# Fitting a helical minibinder to a cupin surface

A protein surface made of strands and loops poses a mixed chemical problem. Its nonpolar side chains invite burial, but any charge or backbone group covered along with them loses water and needs a new partner. The target here was such a surface on a cupin from Pseudomonadota, and the binder was a helical protein of 64 residues. All structures and binding effects below are computed predictions, not measurements.

Target sequence: MNQHKPPVAIHAHQAAARSKPSNYPEPFASRMSGRVIRPLGEVFGLSNFGVNLLSLAPGAVSALRHAHLRQDEFVYVLAGAPTLVTAVGETVLAPGMCAGFRAGSGDAHMLVNHSDHECLCLVVGDRTAGDQASYPDDDIAARLGEDGRWLFTHKDGEPY

Starting binder: SEEEERKELLKELEEAMEYVKKKGGKVKSYYKIFERIEERFKEGKISIEQARQNLETLMEEVER

Predicted complex (target, then binder):
Amino acid sequence: MNQHKPPVAIHAHQAAARSKPSNYPEPFASRMSGRVIRPLGEVFGLSNFGVNLLSLAPGAVSALRHAHLRQDEFVYVLAGAPTLVTAVGETVLAPGMCAGFRAGSGDAHMLVNHSDHECLCLVVGDRTAGDQASYPDDDIAARLGEDGRWLFTHKDGEPY
Amino acid sequence: SEEEERKELLKELEEAMEYVKKKGGKVKSYYKIFERIEERFKEGKISIEQARQNLETLMEEVER
Repeated sequence: MNQHKPPVAIHAHQAAARSKPSNYPEPFASRMSGRVIRPLGEVFGLSNFGVNLLSLAPGAVSALRHAHLRQDEFVYVLAGAPTLVTAVGETVLAPGMCAGFRAGSGDAHMLVNHSDHECLCLVVGDRTAGDQASYPDDDIAARLGEDGRWLFTHKDGEPY
Repeated sequence: SEEEERKELLKELEEAMEYVKKKGGKVKSYYKIFERIEERFKEGKISIEQARQNLETLMEEVER
């Protein structure tokens, strides 16, 4: 195994896209079409939080609408005008706008690109252990395993 | 009146859609978002206040 120093700096758009398009089980994985995630933090070996460049093609969604139990999430819009969907409504965002979702608040959220052009966002999430994710609109639940991988089940606990 | 405010919002949304369509280029990409705001407002899925805020946010970006 070769050991390589991380680069000092990179152009974020040139970072490798996540090789697996979605960790969700079907039928949810196919609903992530048009979403591209570039894990910028991994380029530099960061482990305490994730920093991703999120690209949304027209019609794409960032994720299923979800809330985290233990991990904070933060979003900053770099380009385009994604729509933020929460329980309280739909909020159009523009470049320079940001939003935060406090762990444990139950503030389930997602982004949707309703435009004809790509949206770009920076998405930051911490890596607090023992996290779970809830999904108000879908029969899915998630927990963070001891190996750092997300495990998905039906809401009654049955595996996919 | 509330009826007058609703009519003015819809007029502004339609004017915004015409404006971005006429401007073309990247600005035209926002046409569908204005259309979505109008649709969701007419369906009662977002309030007049949310629709006006969304219109304002998007027009600020369009006019940059």

The binder initially met the target mainly through its second and third helices. Helix 2 reached from the target loop spanning His114 to His117 across to the strand bearing Glu90 and Val92. Helix 3 followed that strand toward the target's Ala94 and Pro95. Every edit was made in the binder, on the best design so far.

## 1. Arg36 to Ser, Ile46 to Tyr and Glu61 to Met

Carrying these edits, the binder was predicted to bind far worse than the starting design. In helix 2, Arg36 had formed a salt bridge with target Glu90 and lain against target His114. Ile46, in the connecting loop, had also touched Glu90, while Glu61 in helix 3 had rested on target Ala94 and Pro95. No reliable bound arrangement emerged. Losing the salt bridge was a plausible cause, but no edit could be blamed individually.

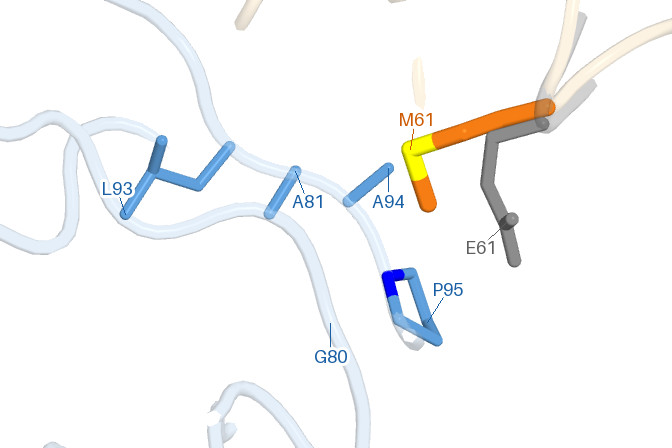
Glu61 to Met beside target Gly80, Ala81, Ala94 and Pro95, with the old side chain gray, the new one orange and target residues blue. These views use one predicted model apiece and draw its polar contacts as dashes; the text follows the consensus of the predictions, so the two can differ.

## 2. Gln50 to Glu

Grafting Gln50 to Glu onto the starting design greatly loosened its predicted grip. Gln50, in helix 3, had hydrogen-bonded to the backbone of target Val88. Glutamate has a similar shape but cannot donate a hydrogen bond, and it brings negative charge toward target Glu90. Either difference could explain why the binder found no clear placement.

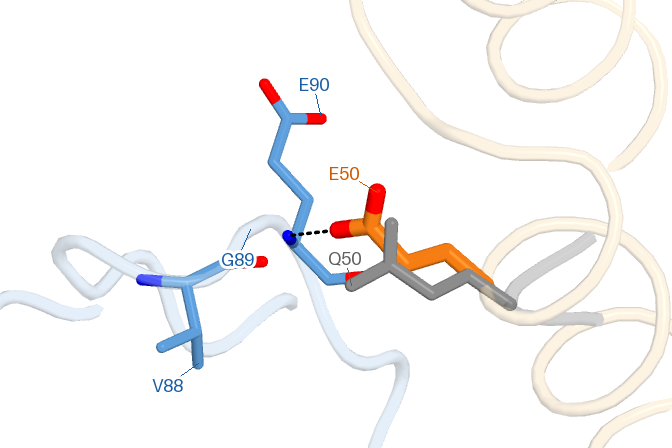
Gln50 to Glu near target Val88, Gly89 and Glu90.

## 3. Thr57 to Pro

Thr57 to Pro seemed, in the model, to hurt binding severely. Thr57 had only grazed target Val92, Ala94 and Met97, so it had little contact to lose. Proline, however, lacks a backbone NH and probably distorted helix 3. The complex could not be modelled with confidence.

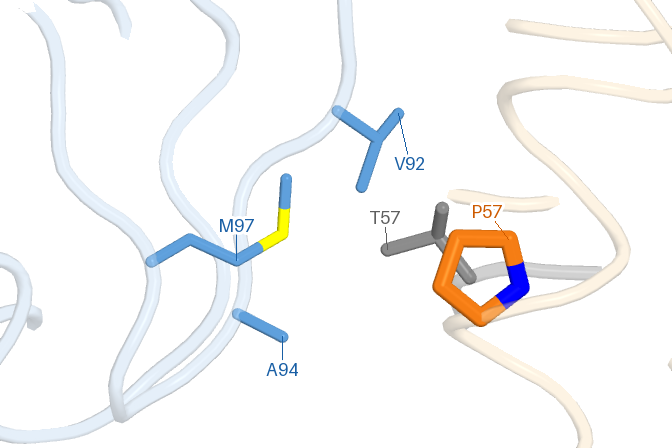
Thr57 to Pro, overlaid on the earlier pose, near target Val92, Ala94 and Met97.

## 4. Thr57 to Asn

With Thr57 to Asn, the modelled complex appeared less stable than the starting one. Asparagine gained a hydrogen bond to the backbone of target Val92 and contact with target Met97, and binder Leu58 now touched Val92. Yet binder Ile33 lost target Ala81, and binder Arg40 no longer lay closely against target Glu90. The local gains apparently came at the expense of helix 2.

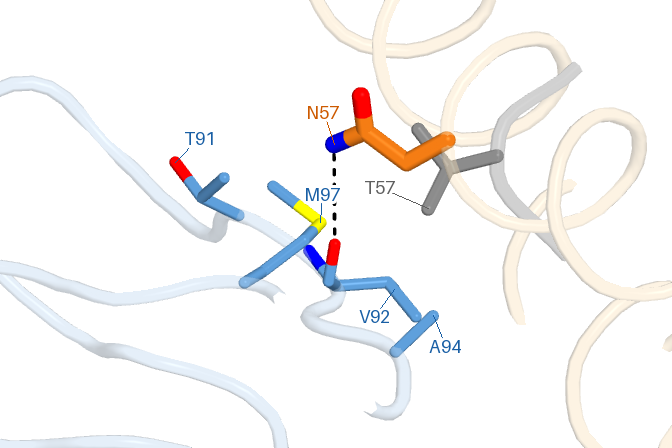
Thr57 to Asn beside target Thr91, Val92, Ala94 and Met97.

## 5. Ser29 to Arg, Arg36 to Ser and Glu61 to Lys

The model suggested that these edits strongly hindered recognition of the target, and it gave no dependable pose. Ser29, in helix 2, had sat against target Asp116 and His117, with a backbone-to-backbone hydrogen bond to the former and a hydrogen bond to the latter. Arginine may have crowded that loop. The design also removed the Arg36 salt bridge again and reversed the charge at position 61, leaving the cause unresolved.

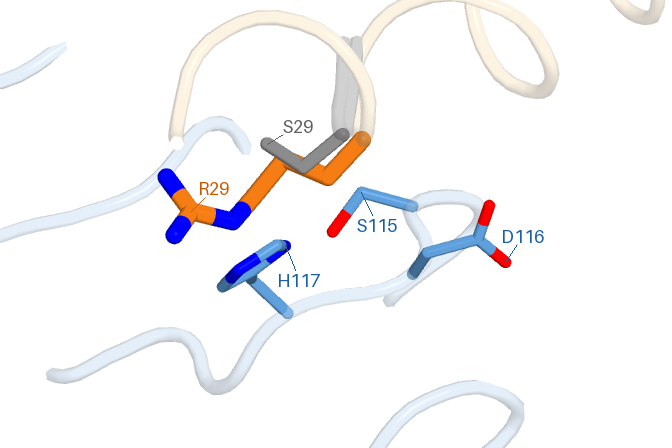
Ser29 to Arg, overlaid on the earlier pose, near target Ser115, Asp116 and His117.

## 6. Gln50 to Trp

Given Gln50 to Trp, the expected binding was greatly diminished, with no settled position for the binder. A bulky indole probably could not reproduce glutamine's bond to the backbone of target Val88. Together with design 2, this suggested a need for a slender, neutral hydrogen-bond donor.

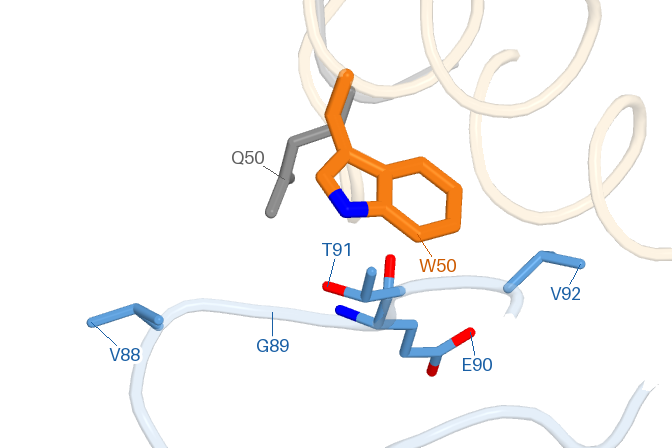
Gln50 to Trp, overlaid on the earlier pose, beside target residues Val88 through Val92.

## 7. Lys32 to Gly, Asn54 to Gln and Glu61 to Tyr

Carrying these edits, the binder was predicted to bind much worse and had no convincing pose. In helix 2, Lys32 had formed a salt bridge with target Asp116, which glycine cannot do. In helix 3, Asn54 had hydrogen-bonded to the backbone of target Glu90 and Val92, and glutamine carries its amide one carbon farther out. Tyrosine placed a ring where Glu61 had met target Ala94 and Pro95. These effects could not be separated, and the starting design remained the best so far.

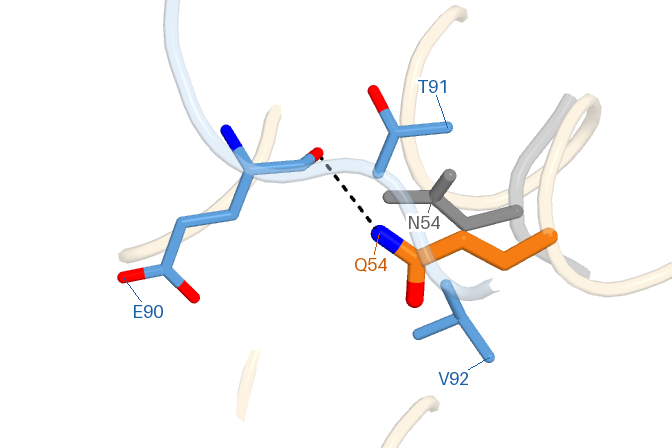
Asn54 to Gln beside target Glu90, Thr91 and Val92.

## 8. Ser29 to Gly

Grafting Ser29 to Gly onto the starting design improved its predicted grip. Glycine kept the backbone bond to target Asp116 but gave up serine's other contacts. In exchange, the backbone of binder Lys26 bonded to target His117, and binder Thr57 and Leu58 settled against target Val92. Removing the side chain may have let the binder seat more closely. This edit was carried forward.

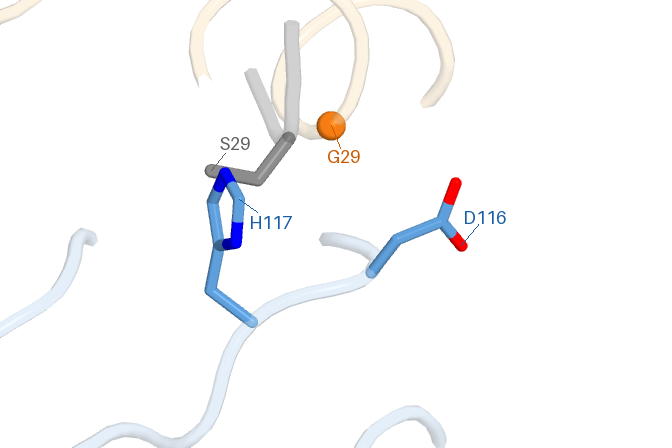
Ser29 to Gly next to target Asp116 and His117.

## 9. Arg40 to Glu

In the prediction, Arg40 to Glu seemed to hurt binding badly. Arg40, in helix 2, had lain against target Glu90 and formed a salt bridge with it. The edit presumably turned attraction into repulsion between carboxylates, and no trustworthy complex resulted.

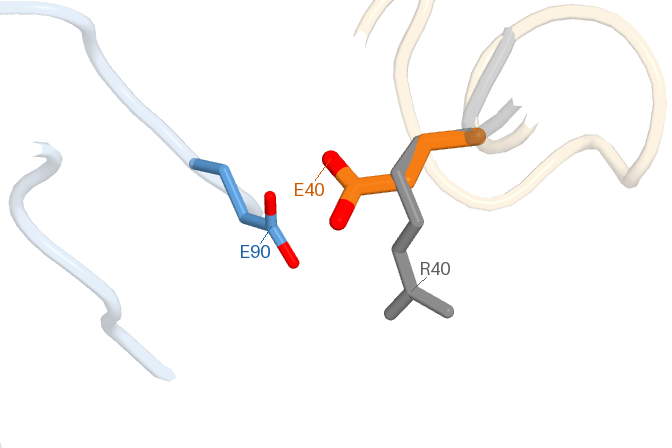
Arg40 to Glu, overlaid on the earlier pose, facing target Glu90.

## 10. Ile37 to Ala

Carrying Ile37 to Ala, the modelled complex appeared less stable than that of the best design so far. Ile37, in helix 2, had covered target Val92, whereas alanine made no lasting contact. Binder Arg36 gained a hydrogen bond to target His114, but packing was lost between binder Ile33 and target Ala81, and between binder Arg40 and Ile46 and target Glu90. The larger hydrophobic side chain probably helped position its neighbors.

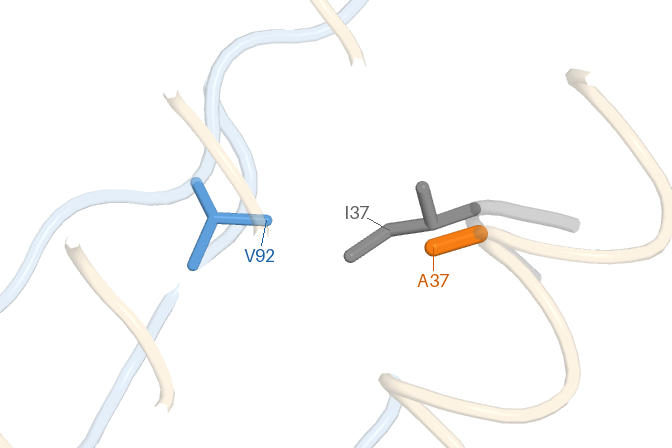
Ile37 to Ala near target Val92.

## 11. Leu58 to Lys

The model suggested that Leu58 to Lys severely hindered recognition. Leu58, in helix 3, had shared the nonpolar cluster around target Val92. Lysine would bring a charge that is costly to bury, a likely reason why no well-defined pose was found.

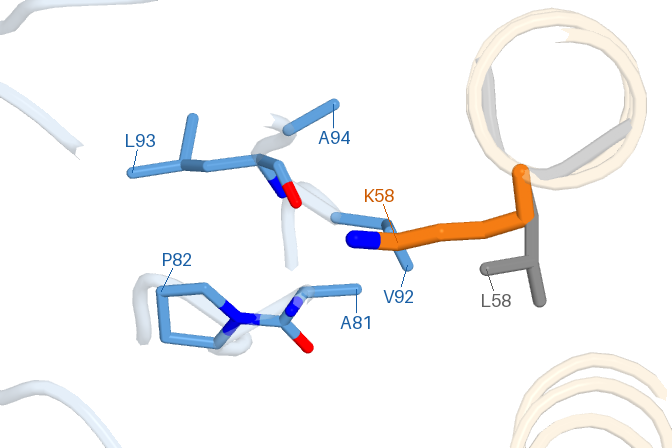
Leu58 to Lys, overlaid on the earlier pose, near target Ala81, Val92, Leu93 and Ala94.

## 12. Glu61 to Tyr

Given Glu61 to Tyr, the expected binding was greatly improved. In the best design so far, glutamate had touched only target Pro95. Tyrosine spread over target Gly80, Ala81, Ala94 and Pro95 and hydrogen-bonded to the Gly80 backbone. A flat ring with a polar tip plausibly suited these small residues and their exposed main chain. Binder Tyr30 also gained contact with target Ser115, and binder Arg36 bonded to target His114.

The edit was kept. Its presence in design 7, although before Gly29 was introduced, showed how a useful edit can be hidden within a group.

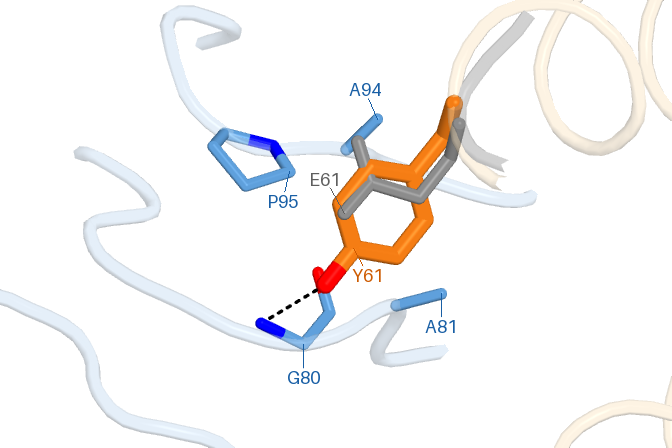
Glu61 to Tyr beside target Gly80, Ala81, Ala94 and Pro95.

## 13. Ile33 to Glu, Asn54 to Tyr and Leu58 to Ile

Carrying these edits, the binder was predicted to bind far worse than design 12, with no credible pose. Ile33 had nestled among target Ala81, Val92, His114 and Ser115, probably a poor place for a carboxylate. Tyrosine replaced the compact amide that bonded to the target strand, and isoleucine altered the branching against Val92. Any of these could have contributed.

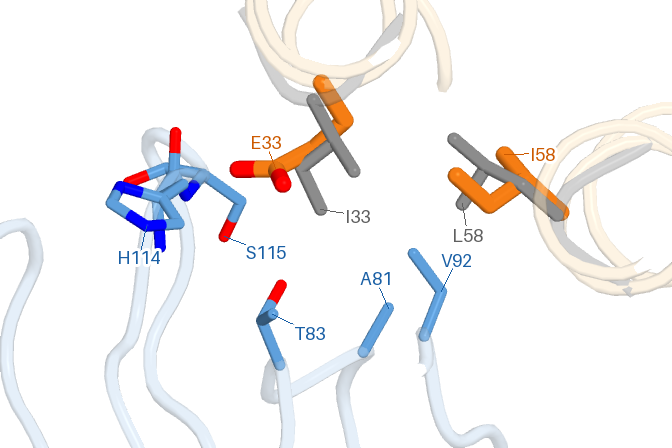
Ile33 to Glu and Leu58 to Ile, overlaid on the earlier pose, near target Ala81, Thr83, Val92, His114 and Ser115.

## 14. Asn54 to Asp

Grafting Asn54 to Asp onto the best design so far sharply loosened its predicted grip and left its placement uncertain. Asparagine had rested on target Thr91 and Val92 while bonding to the Glu90 and Val92 backbone. Its amide can both donate and accept hydrogen bonds. Aspartate can only accept them, and its added charge probably worsened the mismatch.

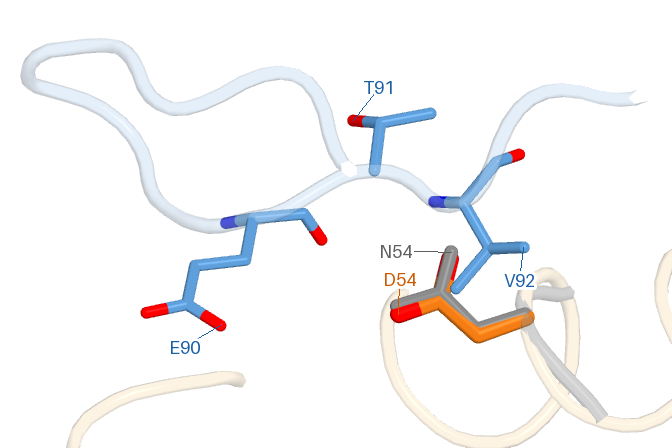
Asn54 to Asp, overlaid on the earlier pose, beside target Glu90, Thr91 and Val92.

## 15. Lys26 to Arg, Ile33 to Val and Ile46 to Met

These edits together seemed to help the modelled binding. Arg26 kept the backbone bond to target His117 but lost lysine's packing there. Val33 retained target Val92, His114 and Ser115 while giving up Ala81. Ile46 had lain against target Gly89 and Glu90, whereas methionine only brushed Glu90. Binder Tyr30 gained target Gly80, and the hydrogen bond from binder Arg36 to target His114 disappeared. These contacts did not explain the improvement, and no single edit could be credited. All three were carried forward.

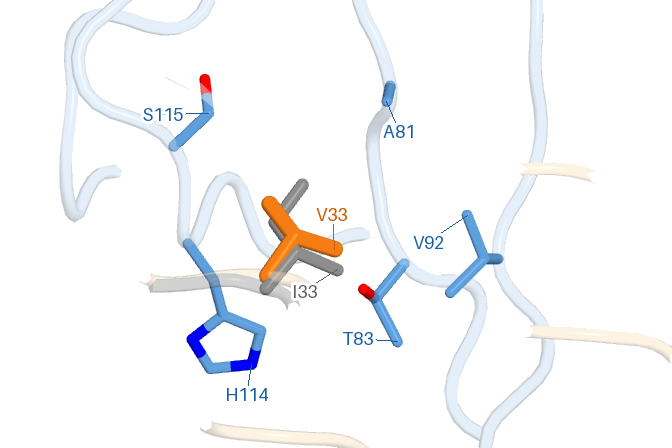
Ile33 to Val among target Ala81, Thr83, Val92, His114 and Ser115.

## 16. Asn54 to His

With Asn54 to His, the complex was predicted to be far less stable than in design 15, and no reliable pose was obtained. Histidine can donate and accept hydrogen bonds, but its ring presumably could not match asparagine's fit to the backbone of target Glu90 and Val92. Every replacement tried here, alone or in combination, had lost the pose, pointing to a requirement for both shape and chemistry.

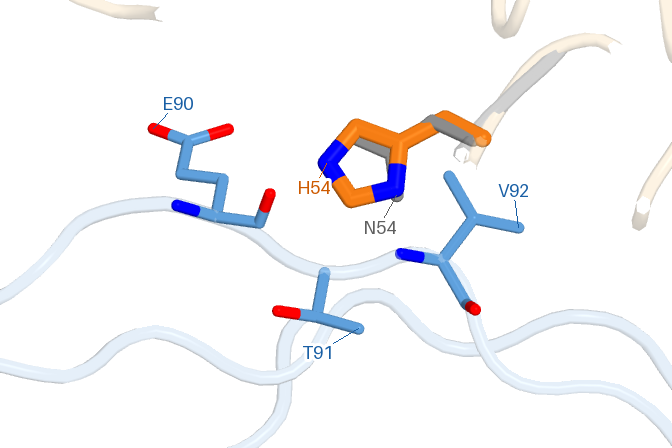
Asn54 to His, overlaid on the earlier pose, beside target Glu90, Thr91 and Val92.

## The resulting binder

Design 15 was the best overall, with a confidently modelled interface and much better predicted binding than the start. It combined Lys26 to Arg, Ser29 to Gly, Ile33 to Val, Ile46 to Met and Glu61 to Tyr. Its terminal Arg64 also hydrogen-bonded to the backbone of target Pro95.

Final binder: SEEEERKELLKELEEAMEYVKKKGGRVKGYYKVFERIEERFKEGKMSIEQARQNLETLMEYVER

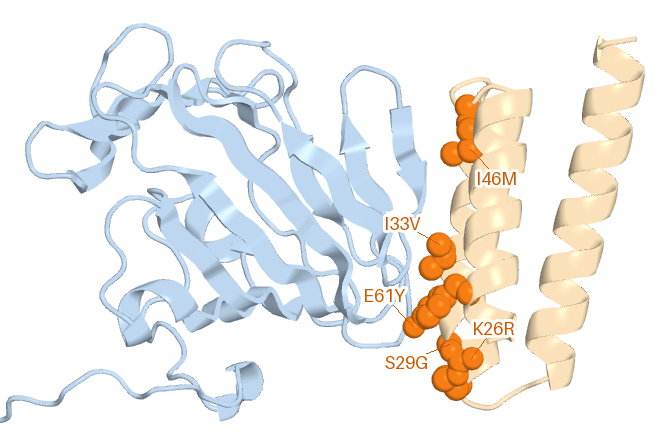
The final complex, with the target pale blue, the binder pale orange and side chains that differ from the start as orange spheres.

## What this target asks of a binder

The predictions favored a nonpolar cluster around target Val92, supplied by binder Val33, Ile37 and Leu58, with Thr57 alongside. They favored neutral amides facing the target backbone, namely binder Asn54 at Glu90 and Val92 and binder Gln50 at Val88. Positive charge suited the target's acids: binder Arg40 and Arg36 paired with Glu90, and binder Lys32 with Asp116, although only Arg40 was tested alone. Glycine was preferred at binder position 29, against the target's Asp116 loop. The largest predicted gain came from Tyr61, covering target Gly80, Ala81, Ala94 and Pro95.

The predictions disfavored acidic side chains near target Glu90, charge or lost bulk at the Val92 contacts of positions 58 and 37 respectively, proline within helix 3, and each replacement tried for Gln50 or Asn54.